The target is ATP phosphoribosyltransferase from Bacillus subtilis: MGKLLTMAMPKGRIFEEAAGLLRQAGYRLPEEFEDSRKLIIDVPEENLRFILAKPMDVTTYVEHGVADVGIAGKDVMLEEERDVYEVLDLNISKCHLAVAGLPNTDWSGVAPRIATKYPNVASSYFREQGEQVEIIKLNGSIELAPLIGLADRIVDIVSTGQTLKENGLVETEHICDITSRFIVNPVSYRMKDDVIDEMASRLSLVVEGETAK

The starting minibinder was: SEEEKEEAKEDFTKHLKAMKRLERKLRRSDFEPLRRLGRKIRKFLNKLERLEEESDDYMALIRQMVKFVTKEMKLYRKIMAERRRREREANQ

The two are predicted to dock like this:
Amino acid sequence: MGKLLTMAMPKGRIFEEAAGLLRQAGYRLPEEFEDSRKLIIDVPEENLRFILAKPMDVTTYVEHGVADVGIAGKDVMLEEERDVYEVLDLNISKCHLAVAGLPNTDWSGVAPRIATKYPNVASSYFREQGEQVEIIKLNGSIELAPLIGLADRIVDIVSTGQTLKENGLVETEHICDITSRFIVNPVSYRMKDDVIDEMASRLSLVVEGETAK
Amino acid sequence: SEEEKEEAKEDFTKHLKAMKRLERKLRRSDFEPLRRLGRKIRKFLNKLERLEEESDDYMALIRQMVKFVTKEMKLYRKIMAERRRREREANQ
Repeated sequence: MGKLLTMAMPKGRIFEEAAGLLRQAGYRLPEEFEDSRKLIIDVPEENLRFILAKPMDVTTYVEHGVADVGIAGKDVMLEEERDVYEVLDLNISKCHLAVAGLPNTDWSGVAPRIATKYPNVASSYFREQGEQVEIIKLNGSIELAPLIGLADRIVDIVSTGQTLKENGLVETEHICDITSRFIVNPVSYRMKDDVIDEMASRLSLVVEGETAK
Repeated sequence: SEEEKEEAKEDFTKHLKAMKRLERKLRRSDFEPLRRLGRKIRKFLNKLERLEEESDDYMALIRQMVKFVTKEMKLYRKIMAERRRREREANQ
């Protein structure tokens, strides 16, 4: 009889990709797992409980021990800096953080305004570049800010670039590549190291198998 | 959800401030279509003053204003880019 392992997973695209990795790792998930509308899903055959949450809440749940482990995008990890162990790069949900803006914009040495969902990432990035900026936090629809004069540039996630193109924006700087990460609560690791190490091992083999193709 | 509504309210406050600044800028423009856009933004702002702040109608009107203005600004930027291209070609 193994210990119960509670895993926080982000709603949306990452959930489907992560479920695929778990199935490839040999975990027997229900057929309707990816289509479930439940926020809590028990899989007693595997001694697993899943908690579905907003991406930003996953790291909080793992930090506070509501979940033992979780899957979080590196963008969230960089922005929040929660007290969790980042154990494995799952190499899924690939995108990148970038600076974007309207083409041919002249901002003549005044501190530019940067609209972003990621104020800490943006602040650190521009500090490293030696550039003074004003950060304007927005919760959504970041791409509209330059069009209405709220900001001069944005810092946002870019996958295909289609949203930028549709809004007449161009990517001007690449900040970093983003993938999803397997994260672990430090207390849970001490108490449940056997089941956590087993999951990390199984996932690692799946990830290594995919990169060898 | 109630959290999503609160996040939208925070963003809308910033949008509204930006629209007030934009309206003032556009009404001073040398280019009549931009002055007209500024007058249309003023009409939205006047309607907002008659609504209960943070009511559903108030929030919906802000959303409509932002959507309208972003569409108009995209069109303006296309027009100006085409004019600059034609001017360069005529000078060759």

All structures and binding effects described here were predicted by computation, and none was measured in a laboratory.

The first mutant carried Met19Ala, at a site in the binder's first helix that rested against target Ile148. Set against the starting design, it was predicted to bind far worse. No reliable bound arrangement emerged, and the swap was dropped. Alanine probably could not reach Ile148, which suggests that this hydrophobic contact mattered a great deal.

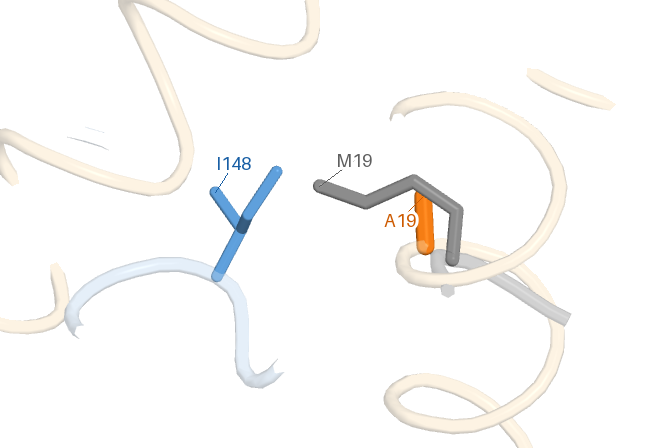
Met19Ala is shown beside target Ile148, with the old side chain in gray, the new one in orange and the target in blue. Each close-up shows one of several predicted models, with close polar atoms joined by dashes; a bond that most other predictions lack is treated as absent in the text.

Next came Glu7Asn with Leu22Tyr. In the first helix, Glu7 had touched target Asn139 and made a backbone hydrogen bond to it, while Leu22 lay against target Ile148. The pair greatly worsened predicted binding, so the starting design remained the incumbent. The mutant could not be placed with confidence. Tyrosine may have been too bulky beside Ile148, but neither swap was tested alone.

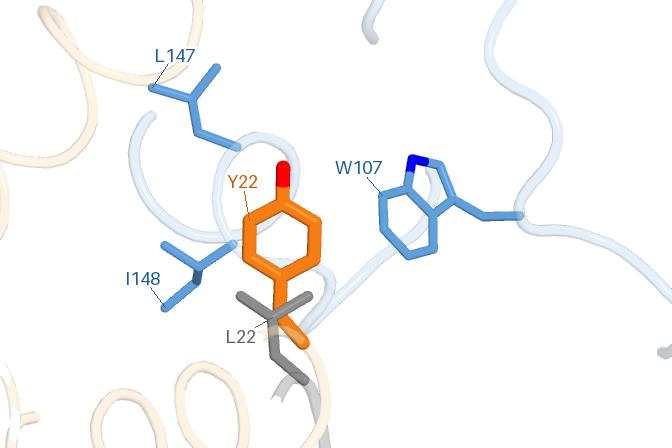
Leu22Tyr is shown with target Trp107, Leu147 and Ile148.

Asp11Gln, Ala18Trp and Val66Leu were modeled together. Binder Asp11 had nestled against target Leu138 and Asn139, hydrogen bonding to Asn139 and the loop backbone at Asn139 and Gly140. Binder Ala18 met target Leu150, and Val66, in the third helix, grazed target Leu144 and Ile148. The combination appeared to impair predicted binding severely and was discarded, with no dependable pose to inspect. All three swaps added bulk, so crowding was plausible, as was disruption of the aspartate's hydrogen bonds.

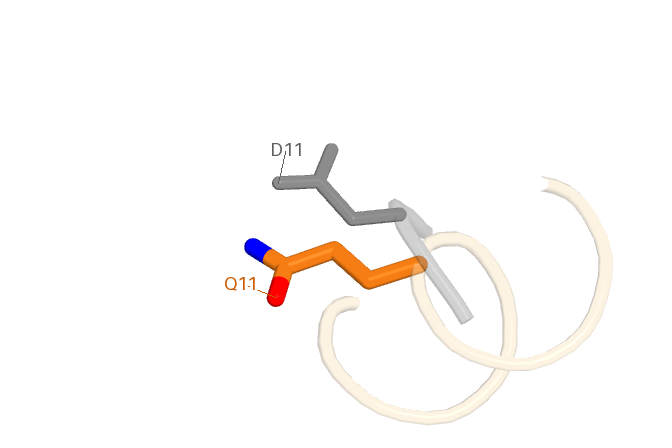
Asp11Gln is shown with the old binder laid onto the new pose and no target residue near enough to draw.

Lys14Glu and His15Phe altered neighbors in the first helix. The lysine had hydrogen bonded to the backbone of target Lys137 and touched Leu150, and the histidine leaned on target Ile148. The computed outcome was a much less stable complex, and the incumbent stayed. Without a trustworthy pose, the contacts could not show whether the charge reversal, the larger ring or both were responsible.

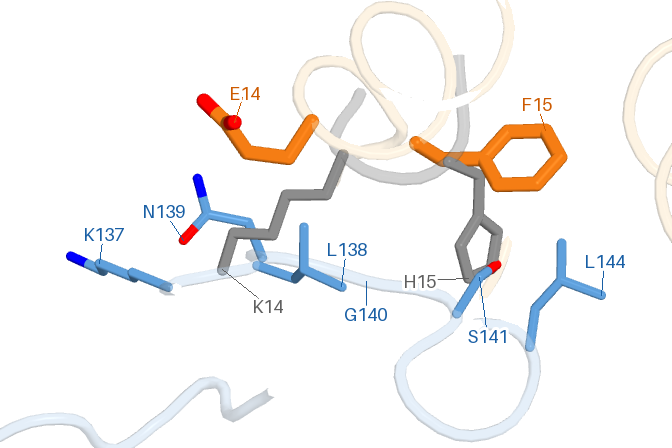
Lys14Glu and His15Phe are shown near target Lys137 through Ser141 and Leu144, with the old binder laid onto the new pose.

Lys14Leu then replaced that same lysine on its own. Compared with the incumbent, its predicted binding was about the same, and it was not kept. Leucine gave up the hydrogen bond to target Lys137 but lay against both Leu138 and Leu150. The added hydrophobic contact may have offset the lost polar one.

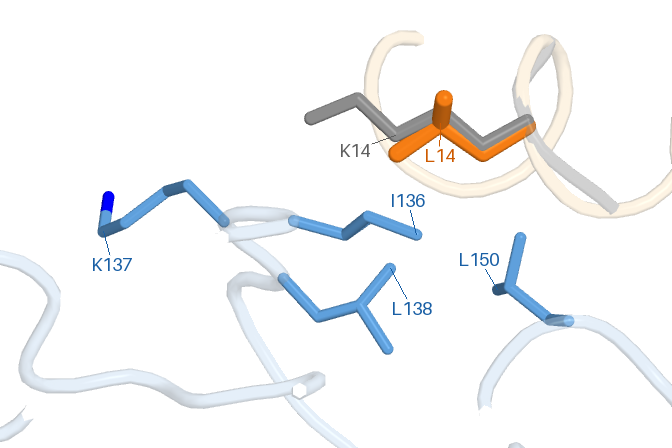
Lys14Leu is shown with target Ile136, Lys137, Leu138 and Leu150.

Consider Lys43Arg with Leu45Val, both in the second helix, where neither original residue had lasting contact with the target. This mutant improved predicted binding and became the incumbent. The new side chains also stayed off the interface, but the pose shifted. Binder Glu4 now met target Lys54, and binder His15 reached target Leu138 and Leu144. Binder Glu10, Lys14 and Thr70 lost contacts with target Asn139, Leu150 and Leu144, respectively. The swaps may have acted indirectly, by changing how the helices sat together.

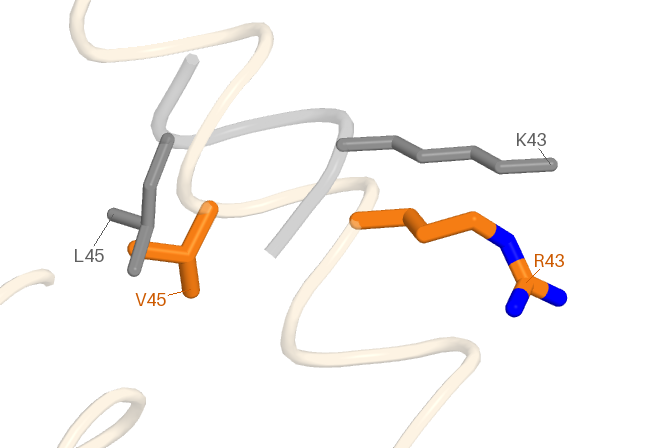
Lys43Arg and Leu45Val are shown with the old binder laid onto the new pose and no target residue within drawing range.

The next model combined His15Phe, Glu52Asp and Glu53Arg. Binder His15 had been touching target Leu138, Leu144 and Ile148, whereas the two second-helix glutamates had no regular target partner. Predicted binding fell sharply, and the swaps were rejected. Phenylalanine kept target Leu138 but traded the other partners for Ser141 and Leu150. Binder Met65 and Val69 both lost target Leu144, and Val69 also lost Leu147. A loosened third helix may explain the result, though no single swap could be blamed.

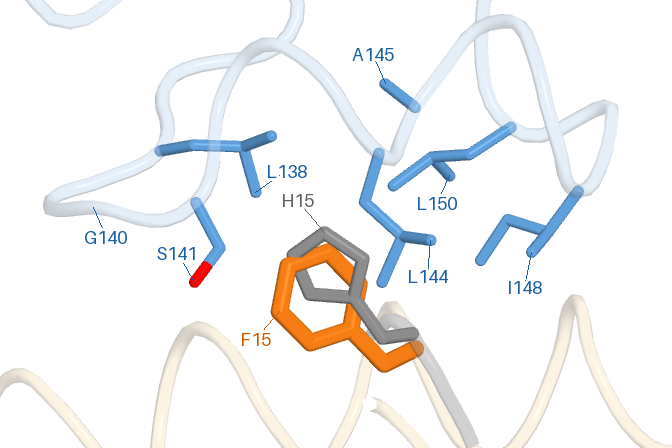
His15Phe is shown among target residues including Leu138, Ser141, Leu144, Ile148 and Leu150.

Met19Leu came with Ile41Phe and Leu61Lys. Of the original residues, only Met19 consistently touched the target, at Ile148. The outcome was a slight predicted destabilization, and the incumbent held. Binder Leu19 merely brushed Ile148, and the other two stayed off the interface. As with alanine, shorter reach at position 19 was a plausible cost, although the accompanying swaps may have contributed.

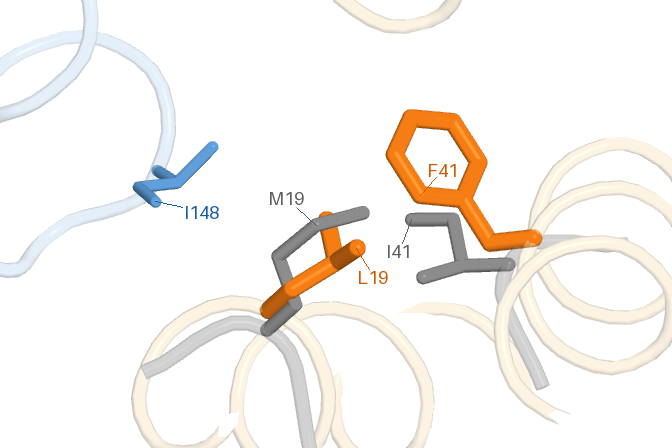
Met19Leu and Ile41Phe are shown with target Ile148.

Another mutant joined His15Leu, Asn46Arg and Met65Phe. Binder His15 had contacted target Leu138, Leu144 and Ile148, binder Met65 had rested on Leu144, and Asn46 had no steady partner on the target. Against the incumbent, predicted binding was slightly superior, and all three swaps were carried forward. Binder Leu15 and Phe65 both settled on target Ile148, while Arg46 stayed clear and Thr70 lost a hydrogen bond to target Asn167. More hydrophobic surroundings probably suited Ile148, but the credit belonged to the set.

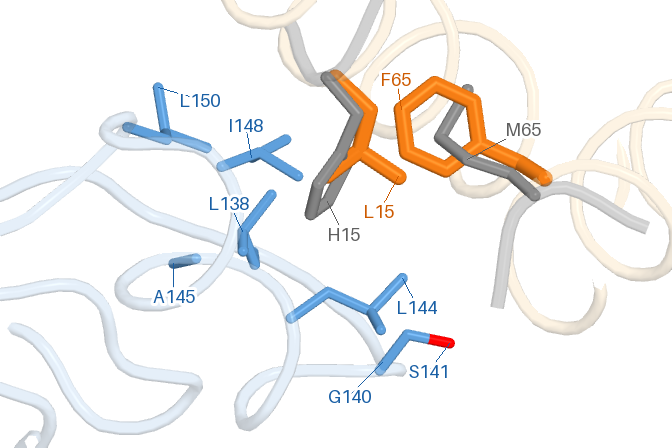
His15Leu and Met65Phe are shown with target residues including Leu138, Leu144 and Ile148.

Take next Asp11Ile, Leu22Lys and Arg77Ser. Binder Asp11 had hydrogen bonded to target Asn139 and Gly140, Leu22 had covered target Ile148, and Arg77 had skimmed target Leu147. Together the swaps made predicted binding far worse and were abandoned. No convincing pose remained. Isoleucine's side chain cannot form hydrogen bonds, and lysine brings a charge to a hydrophobic surface, so either could have contributed.

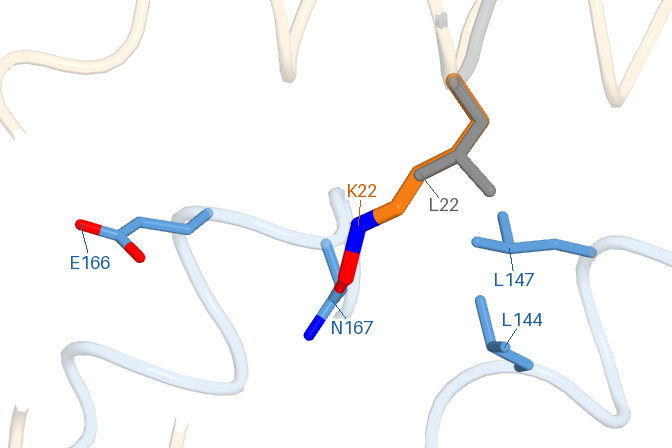
Leu22Lys is shown near target Leu144, Leu147, Glu166 and Asn167, with the old binder laid onto the new pose.

Leu61Met was modeled alone, at a third-helix site without sustained target contact. It appeared to leave predicted binding unaffected and was not adopted. Methionine did not engage the target either, and although binder Arg21 came near the similarly charged target Arg113, this conservative swap seemed to matter little.

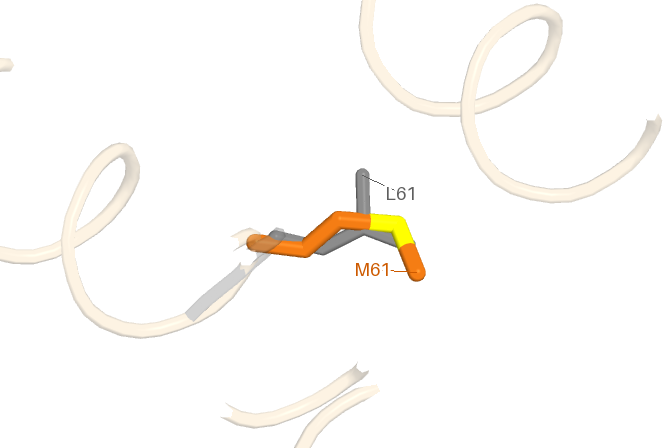
Leu61Met is shown with no target residue close enough to draw.

Lys25Tyr changed a first-helix residue that also lacked a regular target partner. The computed stability of the complex was essentially unchanged, so the incumbent stayed. Binder Glu7 regained its backbone hydrogen bond to target Asn139, but the tyrosine formed no lasting contact, which probably explains why its ring added nothing.

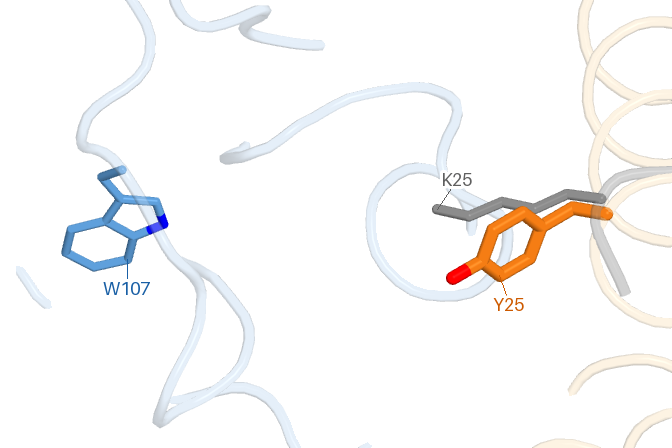
Lys25Tyr is shown with target Trp107.

Glu4Asp and Leu15Phe replaced residues that had touched target Lys54 and Ile148, respectively. In predicted binding, this mutant was indistinguishable from the incumbent, and it was set aside. Binder Asp4 formed a salt bridge with Lys54, and Phe15 met target Leu138, Ser141, Ile148 and Leu150, while Val69 lost target Leu147. Broader contact at one site thus brought no net gain. Phenylalanine at 15 had appeared in two much poorer mutants, so either its surroundings mattered or its earlier companions did the harm.

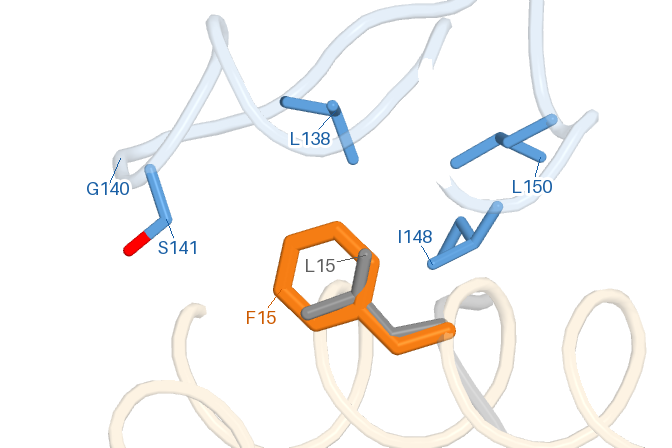
Leu15Phe is shown with target Leu138, Gly140, Ser141, Ile148 and Leu150.

Consider Glu4Trp with Leu15Ile, at the same two sites facing target Lys54 and Ile148. This pair worsened predicted binding and was not kept. Tryptophan still lay against Lys54, but isoleucine scarcely reached Ile148, and binder Val69 lost target Leu144 and Leu147. Isoleucine branches close to the backbone and may have fitted less well than leucine. Removing a negative charge near Lys54 could also have counted.

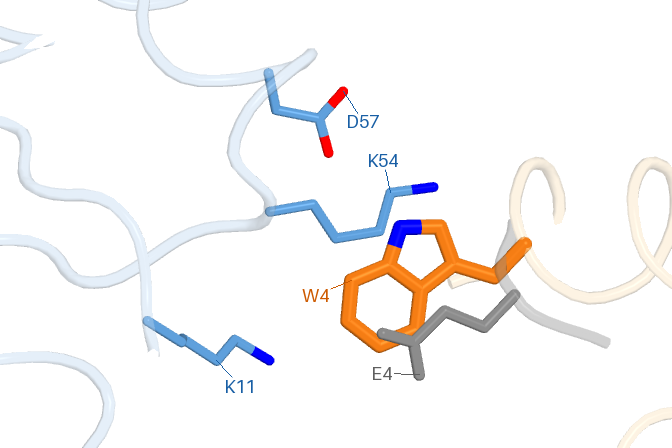
Glu4Trp is shown with target Lys11, Lys54 and Asp57.

Lys14Leu was modeled again, now in a binder whose lysine touched target Leu138 and hydrogen bonded to the backbone of Lys137. It appeared to make no difference to predicted binding, and lysine was retained. Leucine kept the Leu138 contact without the hydrogen bond, again suggesting that a hydrophobic side chain could suffice here.

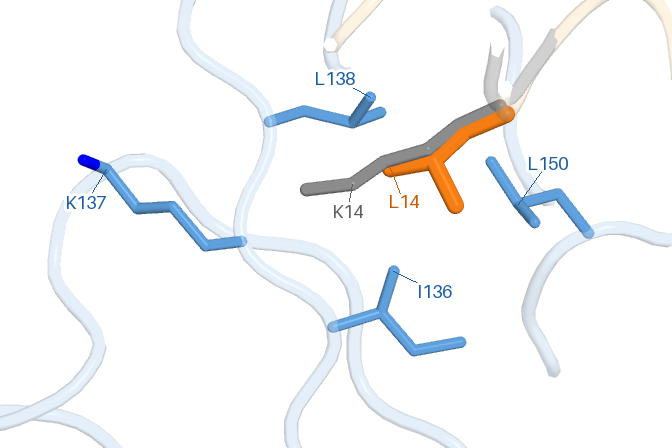
Lys14Leu is shown beside target Ile136, Lys137, Leu138 and Leu150.

Tyr76Lys altered a third-helix residue with no persistent target contact. The outcome was a slight predicted stabilization of the complex, and this mutant became the incumbent. The lysine made no steady contact either, so the contacts did not explain the gain.

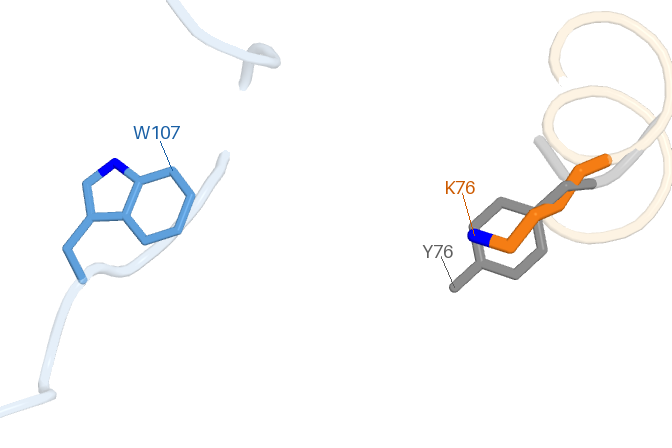
Tyr76Lys is shown with target Trp107.

The best design overall carried His15Leu, Lys43Arg, Leu45Val, Asn46Arg, Met65Phe and Tyr76Lys. It ranked far above the start in predicted binding, with a confidently modeled interface, and its sequence was: SEEEKEEAKEDFTKLLKAMKRLERKLRRSDFEPLRRLGRKIRRFVRKLERLEEESDDYMALIRQFVKFVTKEMKLKRKIMAERRRREREANQ

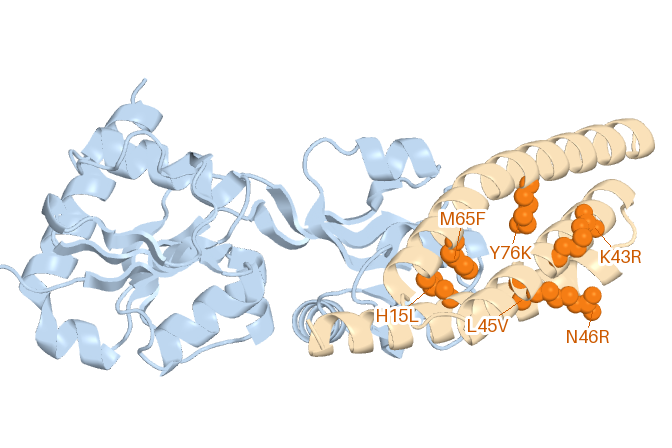
The whole final complex is shown with the target in pale blue, the binder in pale orange and side chains that differ from the start as orange spheres.

For this target, the predictions favor a binder that covers the hydrophobic patch around Ile148 and hydrogen bonds to the nearby loop. In the best design, binder Ala18, Met19, Leu22, Phe65 and Val69 surrounded target Ile148. Binder Phe65, Val66 and Val69 covered target Leu144, and Met73 met target Leu147. Among the polar contacts, binder Asp11 held target Asn139 and Gly140, Glu4 formed a salt bridge with target Lys54, and Lys14 and Arg77 bonded to the target backbone at Lys137 and Asn167, respectively.

The clearest predicted preference is for a long hydrophobic side chain at binder position 19, while position 14 accepts lysine or leucine. Less certainly, since these sites changed only in combinations, the predictions favor an acidic residue at 4, aspartate at 11, leucine at 15 with phenylalanine at 65, a small residue at 18 and leucine at 22. They also favor keeping Arg43, Val45 and Lys76 outside the interface. They argue against alanine at 19 and, more tentatively, against glutamate at 14, isoleucine at 15, tryptophan at 18, and tyrosine or lysine at 22.